Side-chain recognition between a minibinder and a C40 family peptidase

The target, a C40 family peptidase from Bacillota: MFRAAVCEQARKYMGTEYRWGGKSGRGIDCSGLVSSAYMQCGVLIYRDASIVEGWPMHEVPFEEKKPGDALFFPGHVALYLGGGRYIHSTGAAVSGGVVLNSLDPADPLYREDLVKCLNAVGSIF

The starting binder, a 65-residue minibinder: RGLSEADKAEMLAMLAEALKNGETPEQIFDRGFEIFGEPVRQTQASMEFFTRELIEYRKAWKAAN

Predicted complex (target, then binder):
Amino acid sequence: MFRAAVCEQARKYMGTEYRWGGKSGRGIDCSGLVSSAYMQCGVLIYRDASIVEGWPMHEVPFEEKKPGDALFFPGHVALYLGGGRYIHSTGAAVSGGVVLNSLDPADPLYREDLVKCLNAVGSIF
Amino acid sequence: RGLSEADKAEMLAMLAEALKNGETPEQIFDRGFEIFGEPVRQTQASMEFFTRELIEYRKAWKAAN
Repeated sequence: MFRAAVCEQARKYMGTEYRWGGKSGRGIDCSGLVSSAYMQCGVLIYRDASIVEGWPMHEVPFEEKKPGDALFFPGHVALYLGGGRYIHSTGAAVSGGVVLNSLDPADPLYREDLVKCLNAVGSIF
Repeated sequence: RGLSEADKAEMLAMLAEALKNGETPEQIFDRGFEIFGEPVRQTQASMEFFTRELIEYRKAWKAAN
């Protein structure tokens, strides 16, 4: 229920432009997307792309990732949607903005560069 | 308008009972989201309360399990 709701909120930003420091439908950065989706479901998480003591996100094993969990990369964060796919706001010129990508090499949306540097999975549960 | 004092009292009672029954943080917060999610989202103070109770429930649940 909650996991599906946070994913639904994030999906509403599809196609929104990347904007450093942005938290709106006019422009949103990587951590802004994830934190805004959580806020729209009533939970406040740390604003930047990191797991910080005193905030609800905590690290879980990669194998235990579930929809709604956050995928952390150096300086970047995405929201996991399940099925290998995630949604994120990226500044990469090619895609620009809020898009779907994948952890699965067989998926056309696979981003090998991100998979190689994934450093944590966060859950509020 | 956010969570009323009555809402907060009801939520705390639900959390206490859930902890006694061994409900996981996800289980009880799905119910809390269903019942209180709309007023929680209306104010910063209500979101802070909801978030804080999630953190505290997880700590208590982990200590008991």

The site combines helical target residues (Phe2, Arg3, Ala5 and Met39 to Cys41) with loop residues, including Met1, Gly42 to Leu44, Gly54 to Pro56, His58, Ile124 and Phe125. The binder meets it with its second and third helices. All structures and effects on binding are computed, not measured. Each mutant is compared with the template, the best design so far, which stays in place unless a replacement is stated.

1. Should Glu26Leu/Phe29Met/Phe33His/Arg58Val be made, recognition of the target is predicted to deteriorate sharply. In the template, Glu26 forms a salt bridge with target Arg3, Phe29 grazes target Phe125, Phe33 rests against target Met1, Phe2, Ala5 and Cys41, and Arg58 hydrogen-bonds to target Pro56 and His58. The mutant cannot be placed reliably, so lost charges and lost hydrophobic contact are both only suspects.

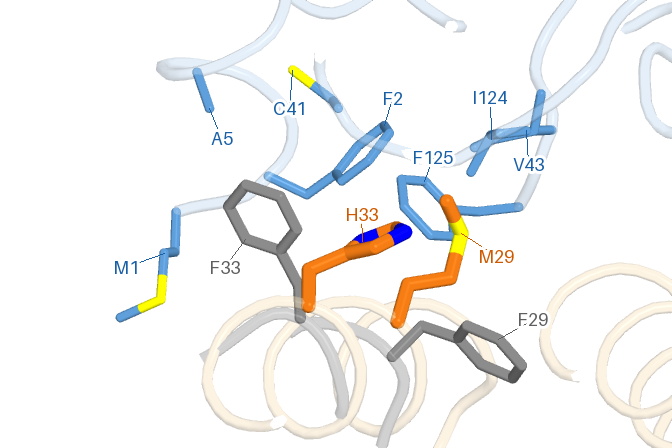
Phe33His and Phe29Met laid onto the template's pose near target Phe2, Ala5 and Phe125, with old side chains gray, new ones orange and target residues blue. These views use one predicted model apiece and draw its polar contacts as dashes; some don't hold up in repeat predictions, and the text doesn't count them.

2. Glu26Met/Leu54Pro/Ile55Arg likely makes the binder, in the model, much looser than the template. Its position on the target is uncertain. Besides removing the salt bridge, the swaps put a helix-breaking proline where Leu54 meets target Ile124 and Phe125, and a charge where Ile55 meets target Trp55 and Pro56.

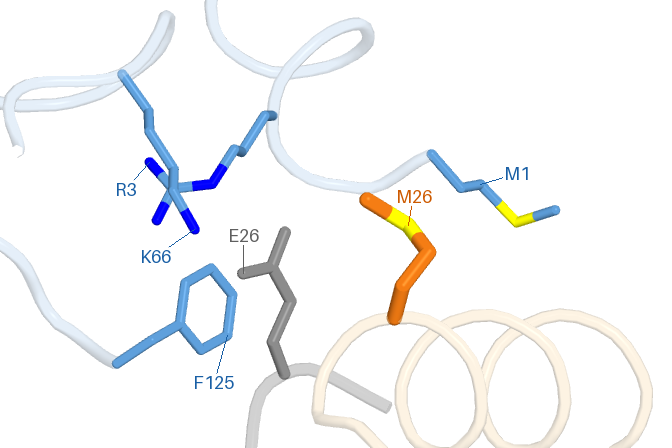
Glu26Met laid onto the template's pose near target Arg3, Lys66 and Phe125.

3. The Leu54Tyr mutant is predicted to engage the target less strongly than the template does. Tyrosine keeps contact with target Ile124 and hydrogen-bonds to its backbone, but gives up target Phe125. Contacts also shift along the second helix, suggesting that the larger ring unsettles the fit by more than the new bond repays.

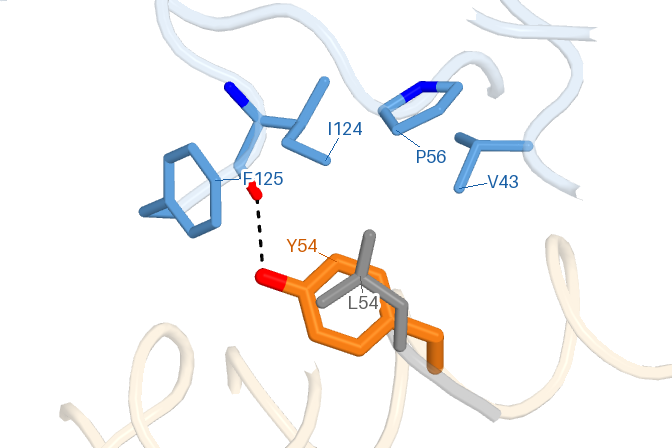
Leu54Tyr beside target Ile124 and Phe125.

4. Ser46Gly/Met47Lys/Glu48Leu/Trp61Tyr leaves a binder predicted to be stronger, and this becomes the template. Lys47 lies along target Met39, Gly42 and Leu44 as methionine did, and Leu48 offers target Leu44 a nonpolar neighbour in place of an acid. Positions 46 and 61 make no lasting contact, while Glu26 gains a salt bridge with target Lys66. The credit cannot be divided among the swaps.

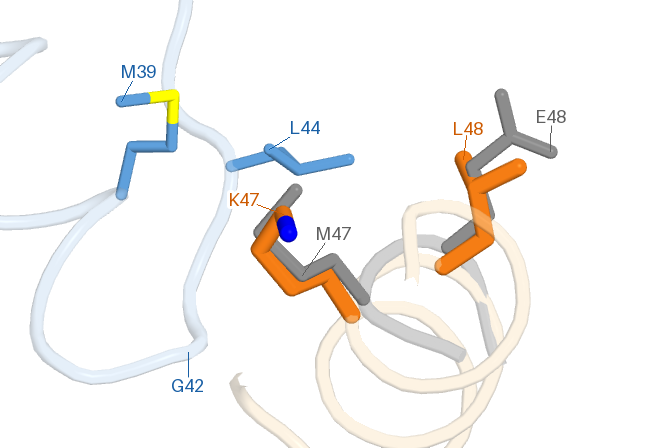
Met47Lys and Glu48Leu beside target Met39, Gly42 and Leu44.

5. Should Phe33Tyr/Leu48His/Phe50Ser/Thr51Tyr be made, recognition is expected to fall steeply. No dependable pose emerges. Serine is probably too small to replace Phe50 against target Val43, and tyrosine may be too bulky where Thr51 sits against target Leu44 and Pro56, hydrogen-bonded to the Leu44 backbone. The swaps at 33 and 48 may also contribute.

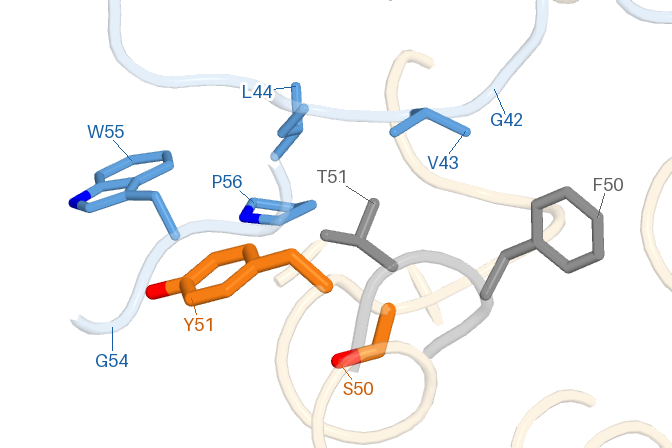
Thr51Tyr and Phe50Ser near target Val43, Leu44 and Pro56.

6. Pro39Arg likely makes for tighter predicted binding, and it is carried forward. Neither residue touches the target steadily, so contacts do not explain the gain. Removing proline may benefit the binder's second helix.

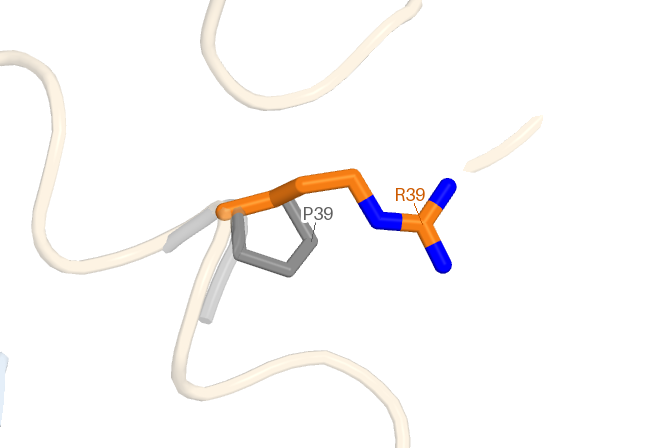
Pro39Arg, with no target residue close enough to be drawn.

7. The Glu26Ser/Glu34Asp/Ile55Leu/Arg58Ser mutant engages the target far less strongly in the model. Ser26 loses the salt bridges to target Arg3 and Lys66, Asp34 leaves target Met1, and Leu55 only skims target Trp55 and Pro56. Ser58 lacks arginine's hydrogen bonds to the backbone of target Pro56 and Ile124, and the unchanged Leu54 loses its partners too. The shorter polar side chains apparently cannot span the gap.

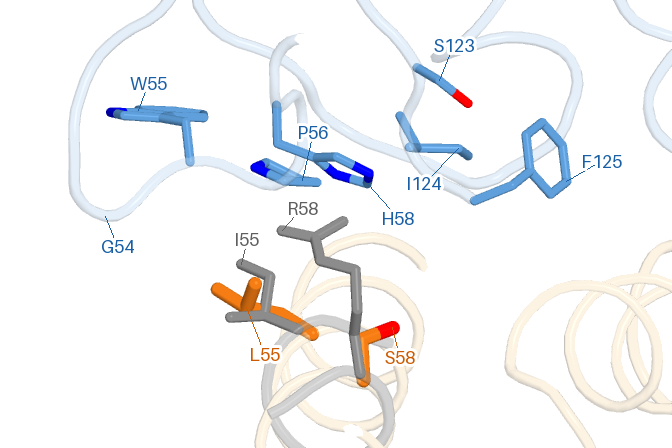
Arg58Ser and Ile55Leu near target Trp55, Pro56, His58 and Ile124.

8. Arg1Ser/Ile28Val/Glu53Gln leaves the binder stronger by prediction and gives the new template. None of these positions contacts the target consistently. Phe33 actually loses target Met1, and Arg58 its backbone bonds to target Pro56 and Ile124, so the contacts leave the improvement unexplained.

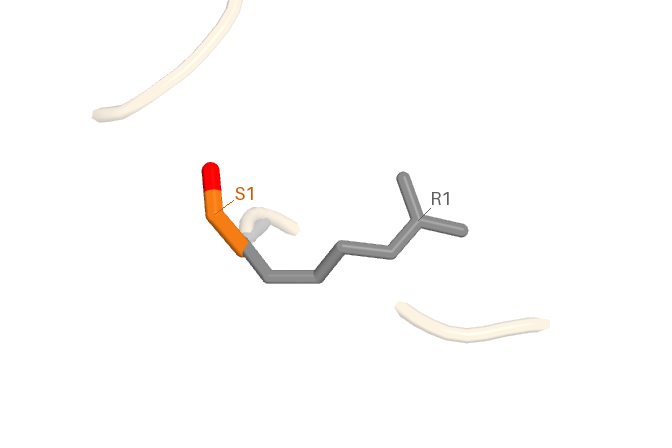
Arg1Ser, with no target residue near enough to show.

9. Should Glu34Met be made, recognition is predicted to continue essentially unaltered. Methionine leans on target Met1 as glutamate did, and Phe33 regains that contact. The acid seems dispensable here.

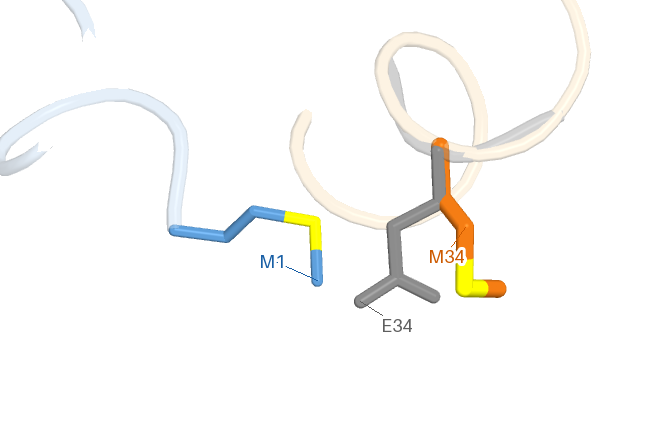
Glu34Met beside target Met1.

10. Glu26Phe/Arg41Lys/Lys47Glu/Leu48Val likely loosens the modelled binding. Phe26 still touches target Arg3 and Phe125 but cannot form salt bridges. Lys41 largely withdraws from arginine's place against target Gln40 and Cys41, Glu47 loses target Met39, and Val48 hardly reaches target Leu44. New hydrogen bonds from Asp30 and Arg58 to the target backbone evidently fail to compensate.

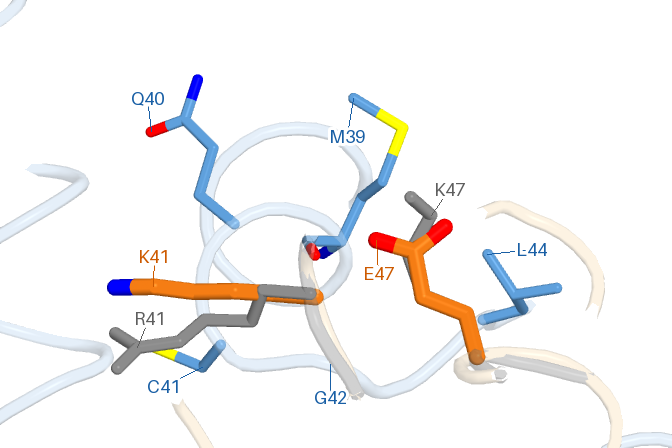
Lys47Glu and Arg41Lys near target Met39, Gln40, Cys41 and Leu44.

11. The Gln44Tyr mutant is predicted to engage the target about as strongly as the template. The ring settles against target Leu44, which glutamine only brushes, and Arg58 recovers its earlier backbone bonds. Extra contact does not guarantee a gain.

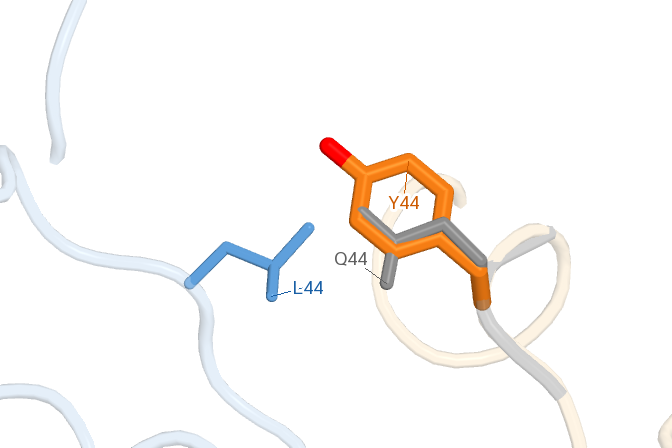
Binder swap Gln44Tyr beside target Leu44.

12. Leu48Met leaves a binder computed to be about equally good. Either side chain covers target Leu44, suggesting that nonpolar groups of this size are interchangeable here.

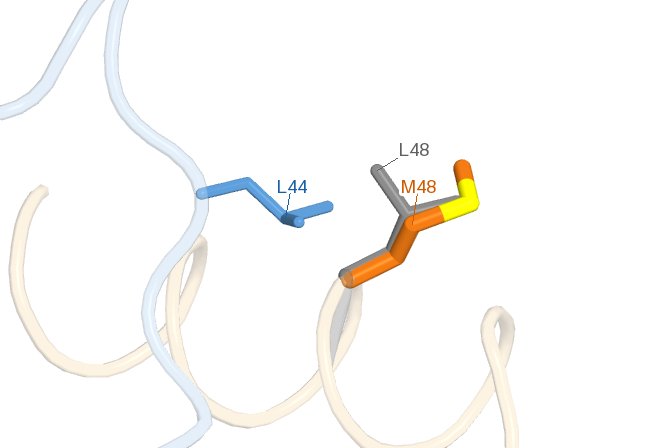
Leu48Met beside target Leu44.

13. Should Arg52Gln be made, recognition is expected to stay much the same. Neither residue has a steady partner on the target, which fits the indifference to losing this charge.

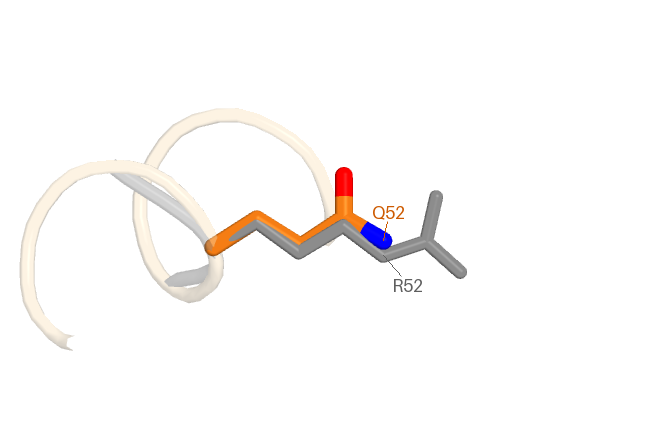
Arg52Gln, with no target residue within drawing range.

14. Glu34Asp likely makes predicted binding neither tighter nor looser. The shorter acid only just reaches target Met1, while Arg58 regains backbone bonds to target Pro56 and Ile124. Being tolerated alone, this swap is an unlikely cause of the loss in mutant 7.

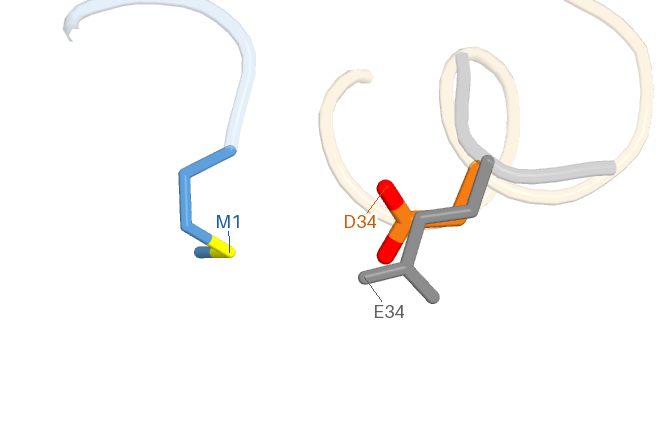
Glu34Asp near target Met1.

15. The Pro25Met/Thr51Asp/Arg58Thr mutant is predicted to engage the target far more weakly. It has no trustworthy pose. Pro25 only grazes target Phe125, so suspicion falls more on the other swaps. Asp51 puts a charge against nonpolar target Leu44 and Pro56, and Thr58 is probably too short to reproduce arginine's hydrogen bonds to target His58 and the Phe125 backbone.

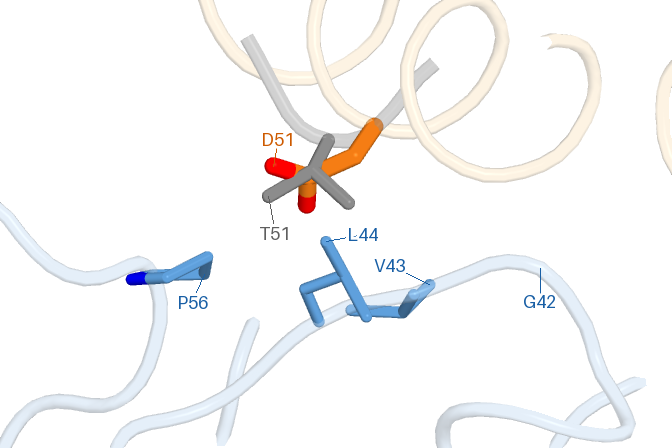
Thr51Asp near target Val43, Leu44 and Pro56.

16. Glu26Gln/Phe33Tyr/Arg41Ser leaves a binder predicted to be weaker. Gln26 hydrogen-bonds to target Arg3 but forfeits the salt bridges. Tyr33 keeps phenylalanine's contacts, and Ser41 trades arginine's packing for backbone bonds to target Gln40 and Gly42. Leu54 also loses target Ile124 and Phe125. Neutral hydrogen bonds may be a poor exchange for charge pairing and packing, though no swap is isolated.

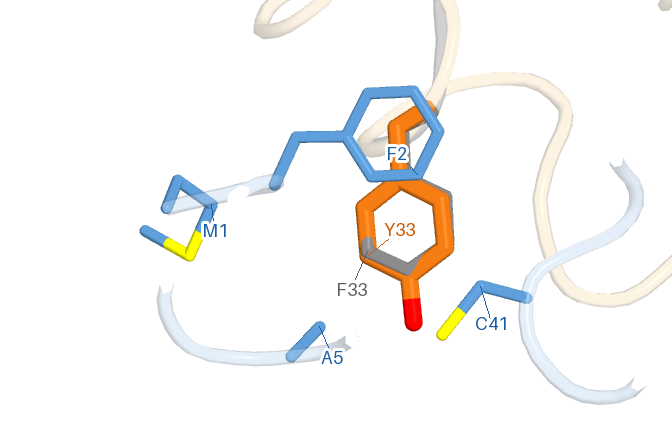
Phe33Tyr beside target Phe2, Ala5 and Cys41.

17. Should Phe29Leu/Glu34Ile/Thr51Ala/Leu54Val be made, recognition is predicted to deteriorate greatly. Leu29 gains contact with target Phe2, Ile124 and Phe125, and Ile34 keeps target Met1. Ala51, however, loses the backbone bond to target Leu44 and most of its packing, while Val54 no longer reaches target Phe125. These smaller side chains plausibly leave the third helix poorly seated.

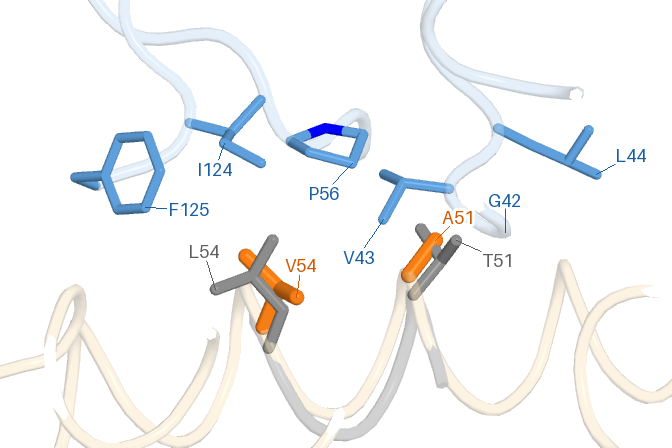
Thr51Ala and Leu54Val near target Leu44, Pro56, Ile124 and Phe125.

The best design overall is mutant 8, which is predicted to bind far better than the start, with a confidently modelled interface. It carries Arg1Ser/Ile28Val/Pro39Arg/Ser46Gly/Met47Lys/Glu48Leu/Glu53Gln/Trp61Tyr.

Its sequence: SGLSEADKAEMLAMLAEALKNGETPEQVFDRGFEIFGERVRQTQAGKLFFTRQLIEYRKAYKAAN

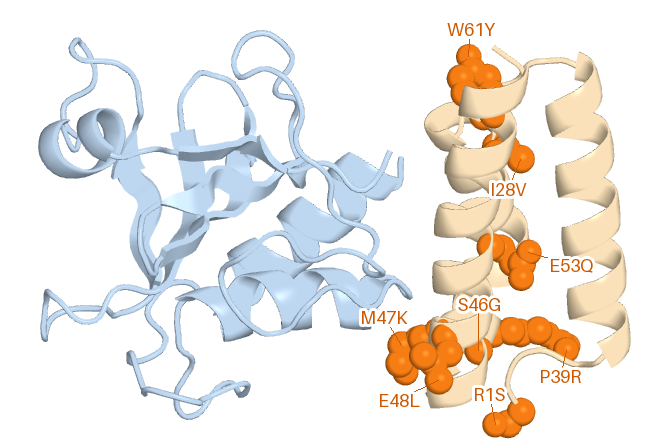
The final complex, with the target pale blue, the binder pale orange and side chains that differ from the start as orange spheres.

The predictions favor a nonpolar centre flanked by long charged side chains. On the binder's second helix, that means Glu26 paired with target Arg3 and Lys66, Phe33 over target Phe2, Ala5 and Cys41, and Arg41 along target Gln40 and Cys41. On the third, it means Lys47 and a leucine or methionine at 48 around target Leu44, Phe50 on target Val43, and small, hydroxyl-bearing Thr51 bonded to the target backbone. Leu54 should span target Ile124 and Phe125, Ile55 meet target Trp55 and Pro56, and Arg58 reach target His58 and nearby backbone. Most of these preferences are inferred from combined swaps, with Leu54 and position 48 tested alone.

Binder positions 34, 44 and 52 tolerate the single swaps tried, and changes away from the interface, such as Pro39Arg, can help. The predictions argue against removing the charge at 26, shortening Arg41 or Arg58, putting a bulky, charged or hydroxyl-free residue at 51, and changing the size of Leu54.